# Mutating a nanobody against a TonB C-terminal domain-containing protein

The target is a TonB C-terminal domain-containing protein from Nitrospira.

Target sequence: MNHPAIARTIPSRPDYGWLKDLLKRRIMSLQAYPRLARMQGWEGIVVVRATIKNDGSLLDAVVTESSGYASLDEDALKLMQRACPIRLQHDLGQSHIEVLIPVHYRLE

Starting nanobody, numbered sequentially along the chain: QVQLVESGGGLVQTGDSLRLSCAASGRIFSTYGSGWFRQAPGKERELVAAIIGSLGITYYADFAKGRFTISRDNAKNMLYLRMSSLKPEDTAVYYCAALRRLRLTLREENFDYWGQGTQVTVSS

The predicted pose of the binder on its target:
Amino acid sequence: MNHPAIARTIPSRPDYGWLKDLLKRRIMSLQAYPRLARMQGWEGIVVVRATIKNDGSLLDAVVTESSGYASLDEDALKLMQRACPIRLQHDLGQSHIEVLIPVHYRLE
Amino acid sequence: QVQLVESGGGLVQTGDSLRLSCAASGRIFSTYGSGWFRQAPGKERELVAAIIGSLGITYYADFAKGRFTISRDNAKNMLYLRMSSLKPEDTAVYYCAALRRLRLTLREENFDYWGQGTQVTVSS
């Protein structure tokens, strides 16, 4: 079967699961529940899109999915800022990449 | 879709004070962030001041520190810039801008909503 070499060539997207895992672990190690949110019983998940440079520094972070609570969203952004720079285990293959990192806030 | 409309610009003398206002058509200033930019003739637009997040953390450019105050009234959907001790180099078009999402960087290209600007002219 002689298929056109690139009817739809999808380059193998680099698997950045290792970077996501590294950031999640770093965040868990730094995370503390915001005092007001704990007192109010607020819980949720904040999804942060982090832009990471090839030296491990943070170029930008954006809350792409809100928990519904400003205190949790703002904490997740500060937490991402504190988590960087990180020691990269592998070359990124480009100057920077974007990764989506869920930050979980659950009581107990 | 949010509209931002600036007002309060004008011609003033060196040393005067002026308050700029920005009205939003929706609740934009209380959630993520907003600020004032300015552009003088022949120069790039630059951040003057910003107010970020639910806690209202403020940021000021070096030239604005001690002379300018950013504030907001979330109930009225208003953003303000009080400018005092004005100098001829403060002459510029001043723009209100707002973020659609909470984010770390406050560069011009990251602001999603912009007003049309109000002229401030400071004579010597």
């Amino acid at each position: 079967m002689n298929h056109p070499a690139i009817a739809r060539t999808i380059p193998s997207r680099p698997d950045y699961g290792w970077l996501k895992d590294l950031l999640k672990r770093r965040i868990m190690s730094l995370q503390a529940y915001p005092r007001l949110a704990r007192m109010q019983g607020w819980e949720g998940i904040v999804v942060v899109r982090a832009t990471i440079k090839n030296d491990g520094s943070l170029l930008d972070a954006v809350v792409t999915e809100s928990s519904g609570y400003a205190s949790l969203d703002e904490d997740a952004l500060k937490l991402m800022q504190r988590a960087c720079p990180i020691r990269l285990q592998h070359d990124l293959g480009q100057s920077h990449i974007e990764v989506l990192i869920p930050v979980h806030y659950r009581l107990e | 879709q949010v509209q931002l409309v600036e007002s309060g610009g004008g011609l003033v003398q060196t040393g005067d004070s002026l308050r700029l206002s920005c009205a939003a058509s929706g609740r934009i200033f209380s959630t993520y962030g907003s600020g004032w930019f300015r552009q003088a003739p022949g120069k790039e637009r630059e951040l003057v001041a910003a107010i970020i997040g639910s806690l209202g953390i403020t940021y000021y450019a070096d030239f604005a520190k001690g002379r300018f105050t950013i504030s907001r009234d979330n109930a009225k959907n208003m953003l303000y810039l009080r400018m005092s001790s004005l100098k001829p180099e403060d002459t510029a078009v001043y723009y209100c801008a707002a973020l659609r999402r909470l984010r770390l960087t406050l560069r011009e290209e990251n602001f999603d909503y912009w007003g049309q600007g109000t002229q401030v002219t400071v004579s010597s």

All structures and binding effects described here come from computation, not experiment.

## CDR3 along the target strand

Changing binder Arg103 to Met is predicted to give poorer binding than the template (the best design so far, here the starting nanobody). Both side chains rest on target Val62, but only arginine forms a salt bridge with target Asp60. That bridge seems to outweigh the cost of sitting near the target's positive Arg49.

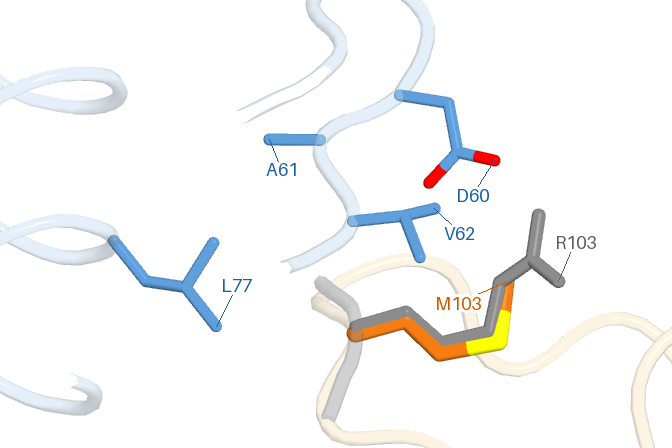
Binder Arg103 to Met near target Asp60 and Val62, with the old side chain gray, the new one orange and target residues blue. Only one of the repeated predictions is pictured each time, with dashes for its possible hydrogen bonds; the text follows the consensus of the predictions, so the two can differ.

If the binder acquires Leu104 to Ile, the modelled complex is about as stable as before. Isoleucine keeps the backbone pairing with target Ala61 and adds contacts with target Leu58, Asp60 and Leu77. Touching more residues brings no clear gain, and leucine stays.

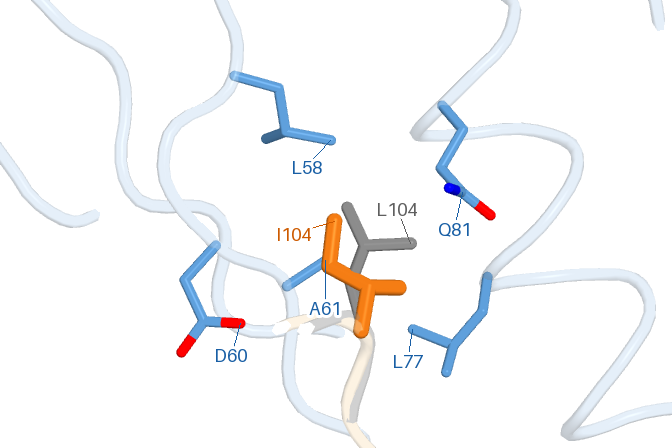
Leu104 to Ile among target Leu58, Ala61, Leu77 and Gln81.

The mutant combining Arg101 to Leu and Thr105 to Asn is a stronger predicted binder and becomes the template. Leu101 still covers target Val62, without placing a positive charge near Arg49. Asn105 trades a side-chain hydrogen bond to target Asp60 for one to the backbone of target Leu59, and binder Leu104 gains a backbone hydrogen bond to Asp60. Either mutation, or both, could be responsible.

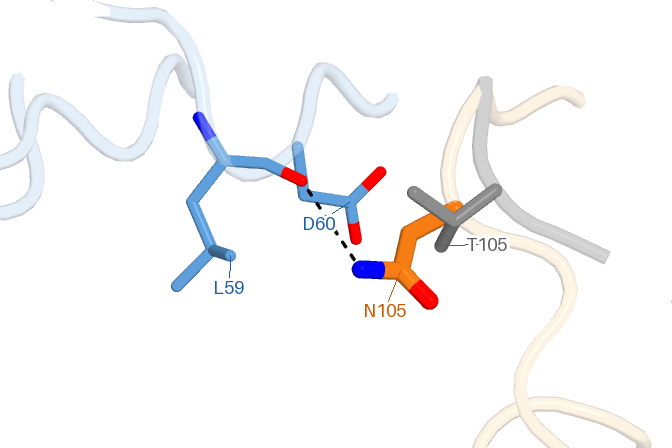
Thr105 to Asn beside target Leu59 and Asp60.

With Leu101 to Glu and Leu102 to Pro in place, the binder is predicted to fall far below the template, and no reliable binding mode emerges. Binder Leu102 had paired backbones with target Val63 while nestling against Asp73, Glu74 and Leu77 of the helix. Proline lacks the amide hydrogen used in strand pairing, and glutamate is a poor partner for target Val62, so both are suspects.

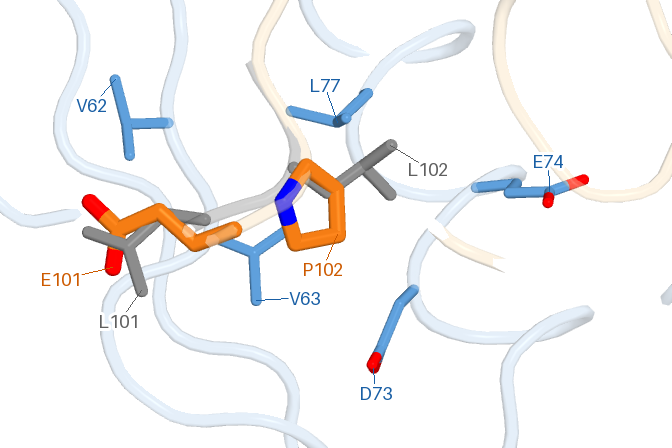
Leu101 to Glu and Leu102 to Pro, with target Val62, Val63, Glu74 and Leu77.

The computed effect of Arg103 to Leu with Asn110 to Phe is strongly detrimental. The binder cannot be placed with confidence, so its new contacts are unknown. Leucine cannot supply the salt bridge to target Asp60, and a bulky ring may crowd a spot where Asn110 only grazed that residue.

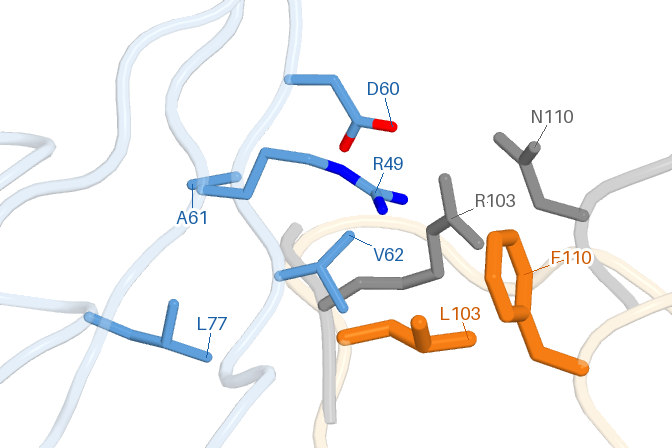
Arg103 to Leu and Asn110 to Phe, with target Arg49, Asp60 and Val62.

## CDR2 at the helix, CDR3 at the strand

After Leu55 to Tyr and Leu101 to Ile, predicted binding is worse than the template's. In CDR2, Leu55 only brushes target Glu74, and tyrosine reaches Ser71 and Lys78 as well without settling against any of them. Ile101 keeps the contact with target Val62. These contacts do not explain the loss.

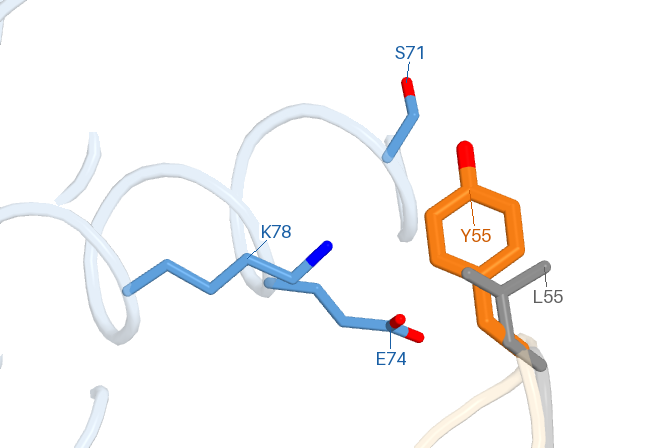
Leu55 to Tyr near target Ser71, Glu74 and Lys78.

Give the binder Leu55 to Ser, and the complex is expected to be roughly as stable as before. Serine hydrogen bonds to target Glu74 through both backbone and side chain. Such bonds may do little more than replace those made with water, and the template is unchanged.

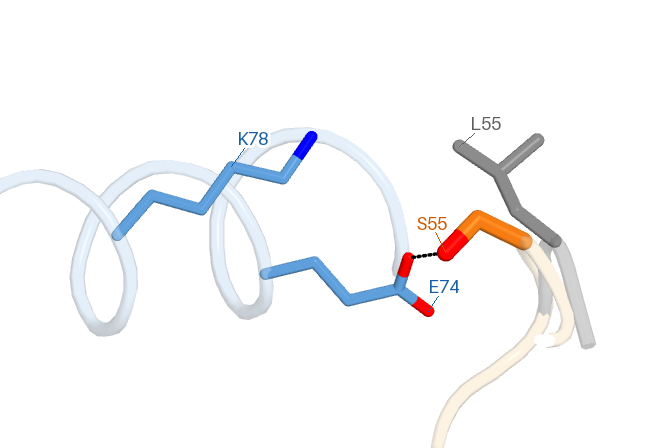
Leu55 to Ser near target Glu74 and Lys78.

The mutant with Leu101 to Met and Leu104 to Phe is a weaker predicted binder than the template. Met101 still lies against target Val62. Phe104 keeps its pairing with target Ala61 and reaches Leu58, but loses the Leu77 contact and the backbone hydrogen bond to Asp60. The ring may be too large, though methionine could share the blame.

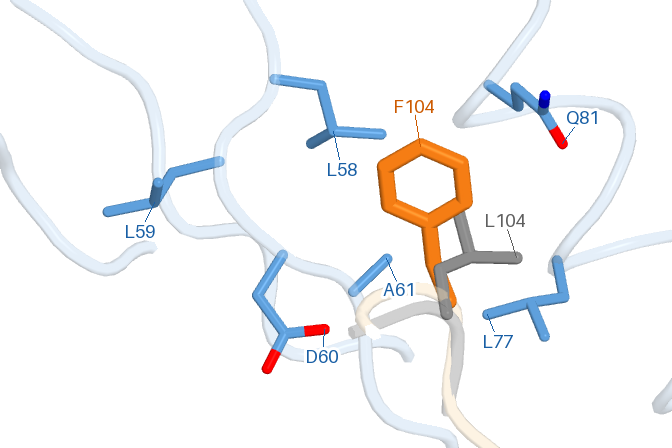
Leu104 to Phe among target Leu58, Asp60, Ala61, Leu77 and Gln81.

Carrying Leu104 to His and Asn110 to Lys, the binder underperforms the template by a wide margin in the prediction. Like phenylalanine, His104 gives up target Leu77 and the backbone bond to Asp60. Lys110 forms a new salt bridge with Asp60, showing that an added charge pair does not guarantee a better design.

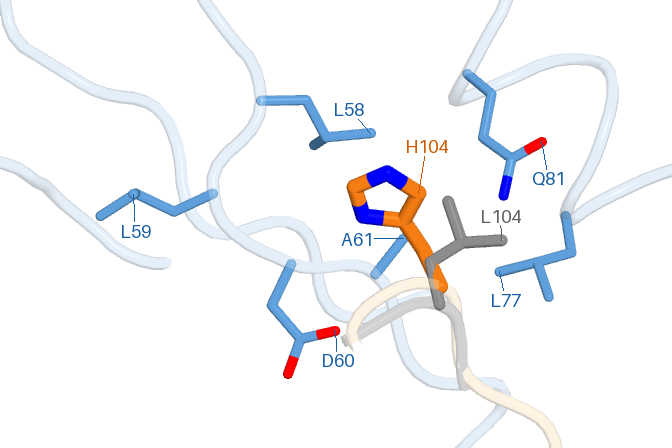
Leu104 to His among target Asp60, Ala61, Leu77 and Gln81.

The predicted effect of Arg103 to Tyr is unfavorable. Tyrosine retains the contact with target Val62 but forfeits the Asp60 salt bridge. Next door, binder Leu104 shifts from target Leu77 to Leu58 and loses its backbone bond to Asp60, while Asn105 gains a side-chain bond to Asp60. As with methionine and leucine, the missing charge is a likely cause.

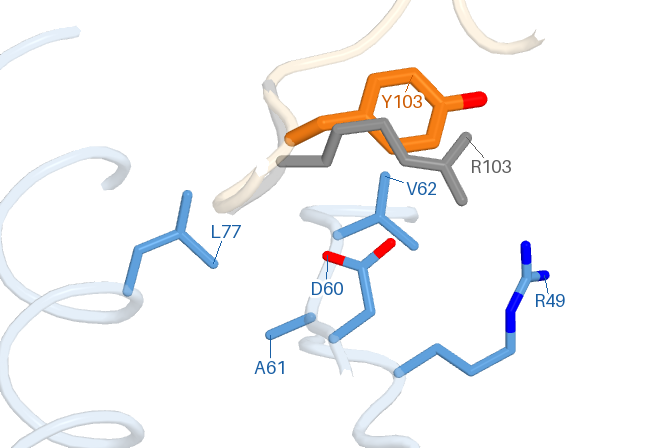
Arg103 to Tyr near target Arg49, Asp60 and Val62.

Following Leu55 to Ser and Leu104 to Thr, predicted binding is better than the template's, and both mutations are kept. Ser55 hydrogen bonds to target Glu74. Thr104 preserves leucine's backbone bonds and its contacts with target Leu77 and Gln81, while its hydroxyl bonds to Asp60 and the Ala61 backbone. Since Ser55 alone made little difference, threonine probably drives the gain by serving both the polar strand edge and the helix.

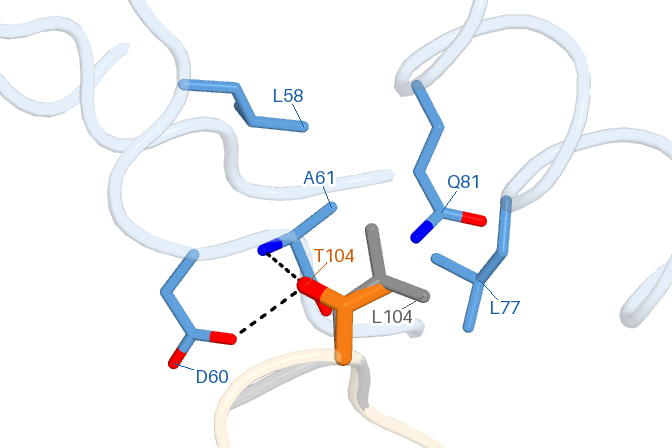
Leu104 to Thr among target Asp60, Ala61, Leu77 and Gln81.

When the binder takes Leu101 to Ile by itself, the modelled complex is less stable. Both isomers touch target Val62, so the contacts offer no explanation, although branching closer to the backbone may fit less well. This mutation may also have hurt the earlier Tyr55 mutant.

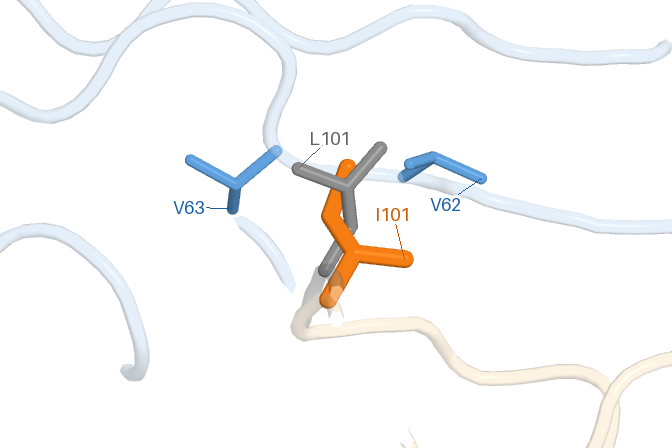
Leu101 to Ile beside target Val62 and Val63.

## Around target Leu59 and Asp60

The mutant with Asn105 to His and Asn110 to His is predicted to be a much weaker binder than the template. His105 stays against target Asp60 and keeps its backbone bond there, but the bond to the Leu59 backbone disappears. His110 merely skims Asp60, as asparagine did. Farther away, binder Ser55 loses its bond to target Glu74.

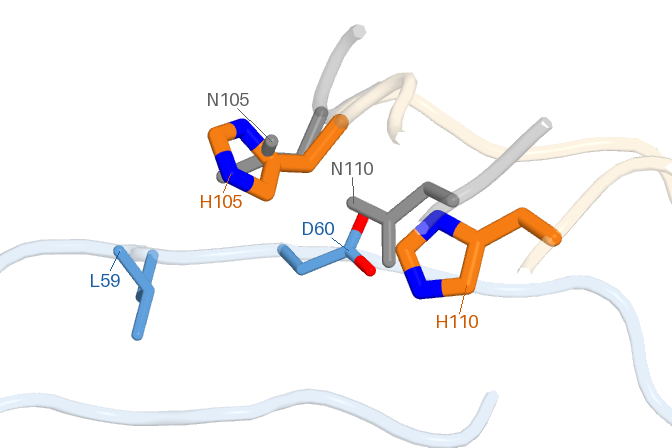
Asn105 to His and Asn110 to His near target Leu59 and Asp60.

With Thr104 to Leu and Asn105 to Arg, the binder is expected to trail the template badly. Restoring leucine removes the hydroxyl's bonds to target Asp60 and Ala61. Arg105 leans against target Leu59 and Asp60, but neither bonds to the Leu59 backbone nor forms a salt bridge. Losing side-chain hydrogen bonds at both positions plausibly explains the drop.

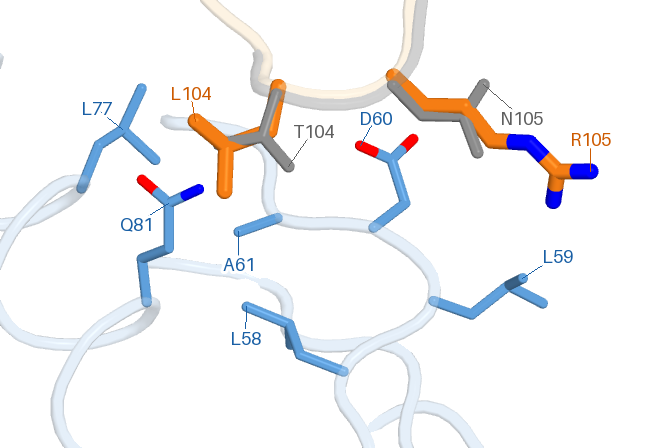
Thr104 to Leu and Asn105 to Arg, with target Leu59, Asp60, Ala61 and Leu77.

Together, Gly53 to Asn and Asn105 to Phe have a severely detrimental predicted effect, and the arrangement of the complex becomes uncertain. Phenylalanine's side chain cannot hydrogen bond to target Leu59. Binder Gly53 lies at the fringe of target Glu74, where a side chain might crowd the site or strain CDR2.

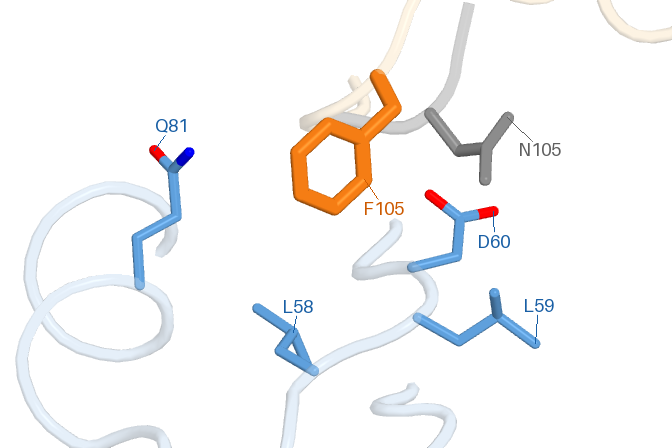
Asn105 to Phe near target Leu59, Asp60 and Gln81.

## CDR2 and CDR1 beside the helix

Predicted binding after Ser54 to Ala is better than the template's, and alanine is carried forward. The backbone hydrogen bond to target Glu74 remains, while the side-chain bond goes. The contacts alone do not account for the gain. With binder Ser55 already serving Glu74, another hydroxyl may not repay the cost of shedding its water.

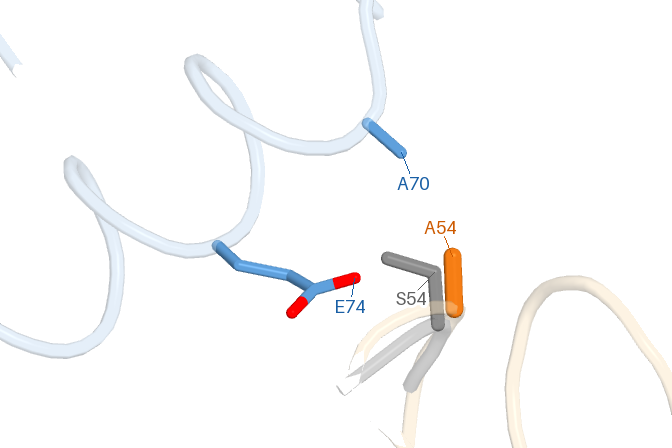
Ser54 to Ala near target Ala70 and Glu74.

Once the binder acquires Thr31 to Pro and Glu108 to Ala, the complex is predicted to be more stable, and both mutations join the template. In CDR1, Pro31 lightly touches target Ala70 and Glu74, whereas threonine had no lasting contact. Neither residue at binder position 108 consistently reaches the target. Proline may stiffen its loop, and removing glutamate may ease the approach to an acidic patch, but neither change is tested alone.

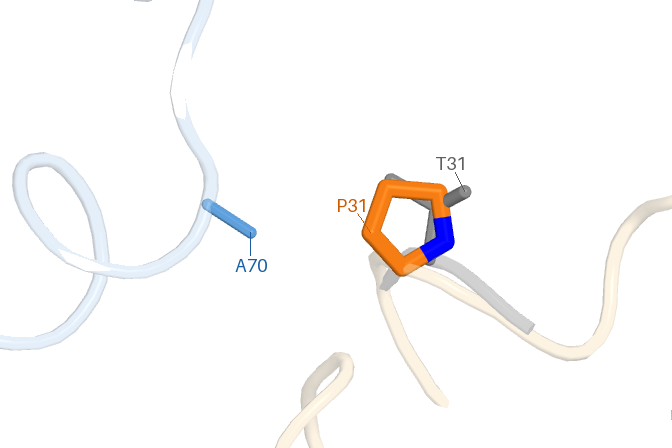
Thr31 to Pro near target Ala70.

## What this target wants from a binder

The best design overall carries Pro31, Ala54, Ser55, Leu101, Thr104, Asn105 and Ala108. It is predicted to bind far better than the starting nanobody, with a confidently modelled interface.

Final sequence: QVQLVESGGGLVQTGDSLRLSCAASGRIFSPYGSGWFRQAPGKERELVAAIIGASGITYYADFAKGRFTISRDNAKNMLYLRMSSLKPEDTAVYYCAALRLLRTNLRAENFDYWGQGTQVTVSS

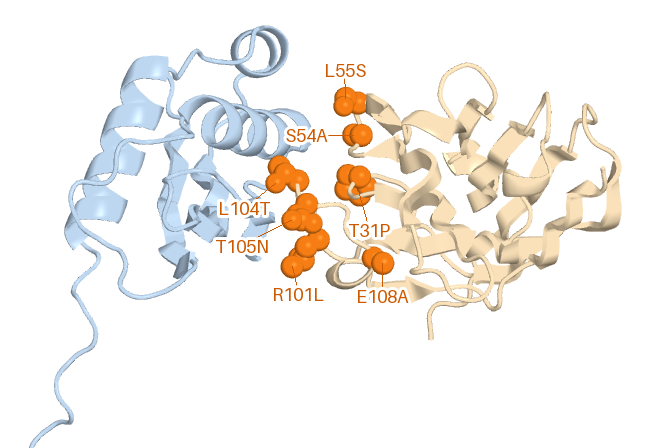
The final complex, with the target pale blue, the binder pale orange and side chains that differ from the start as orange spheres.

The predictions favor a CDR3 that pairs with the target strand, binder position 102 against Val63 and 104 against Ala61. Leucine suits position 101, over target Val62, and 102, where it also meets the helix. Position 103 favors arginine for its salt bridge to target Asp60. The small polar side chains of Thr104 and Asn105 suit the strand edge from target Leu59 to Ala61. In CDR2, Ala54 and Ser55 hold target Glu74, with a hydroxyl needed at most on the latter.

The predictions argue against isoleucine at binder position 101 and against uncharged replacements for Arg103. They also disfavor proline at 102, rings at 104, bulky residues at 105 or 110 and replacing Gly53, although these appear only in double mutants and their individual costs remain uncertain.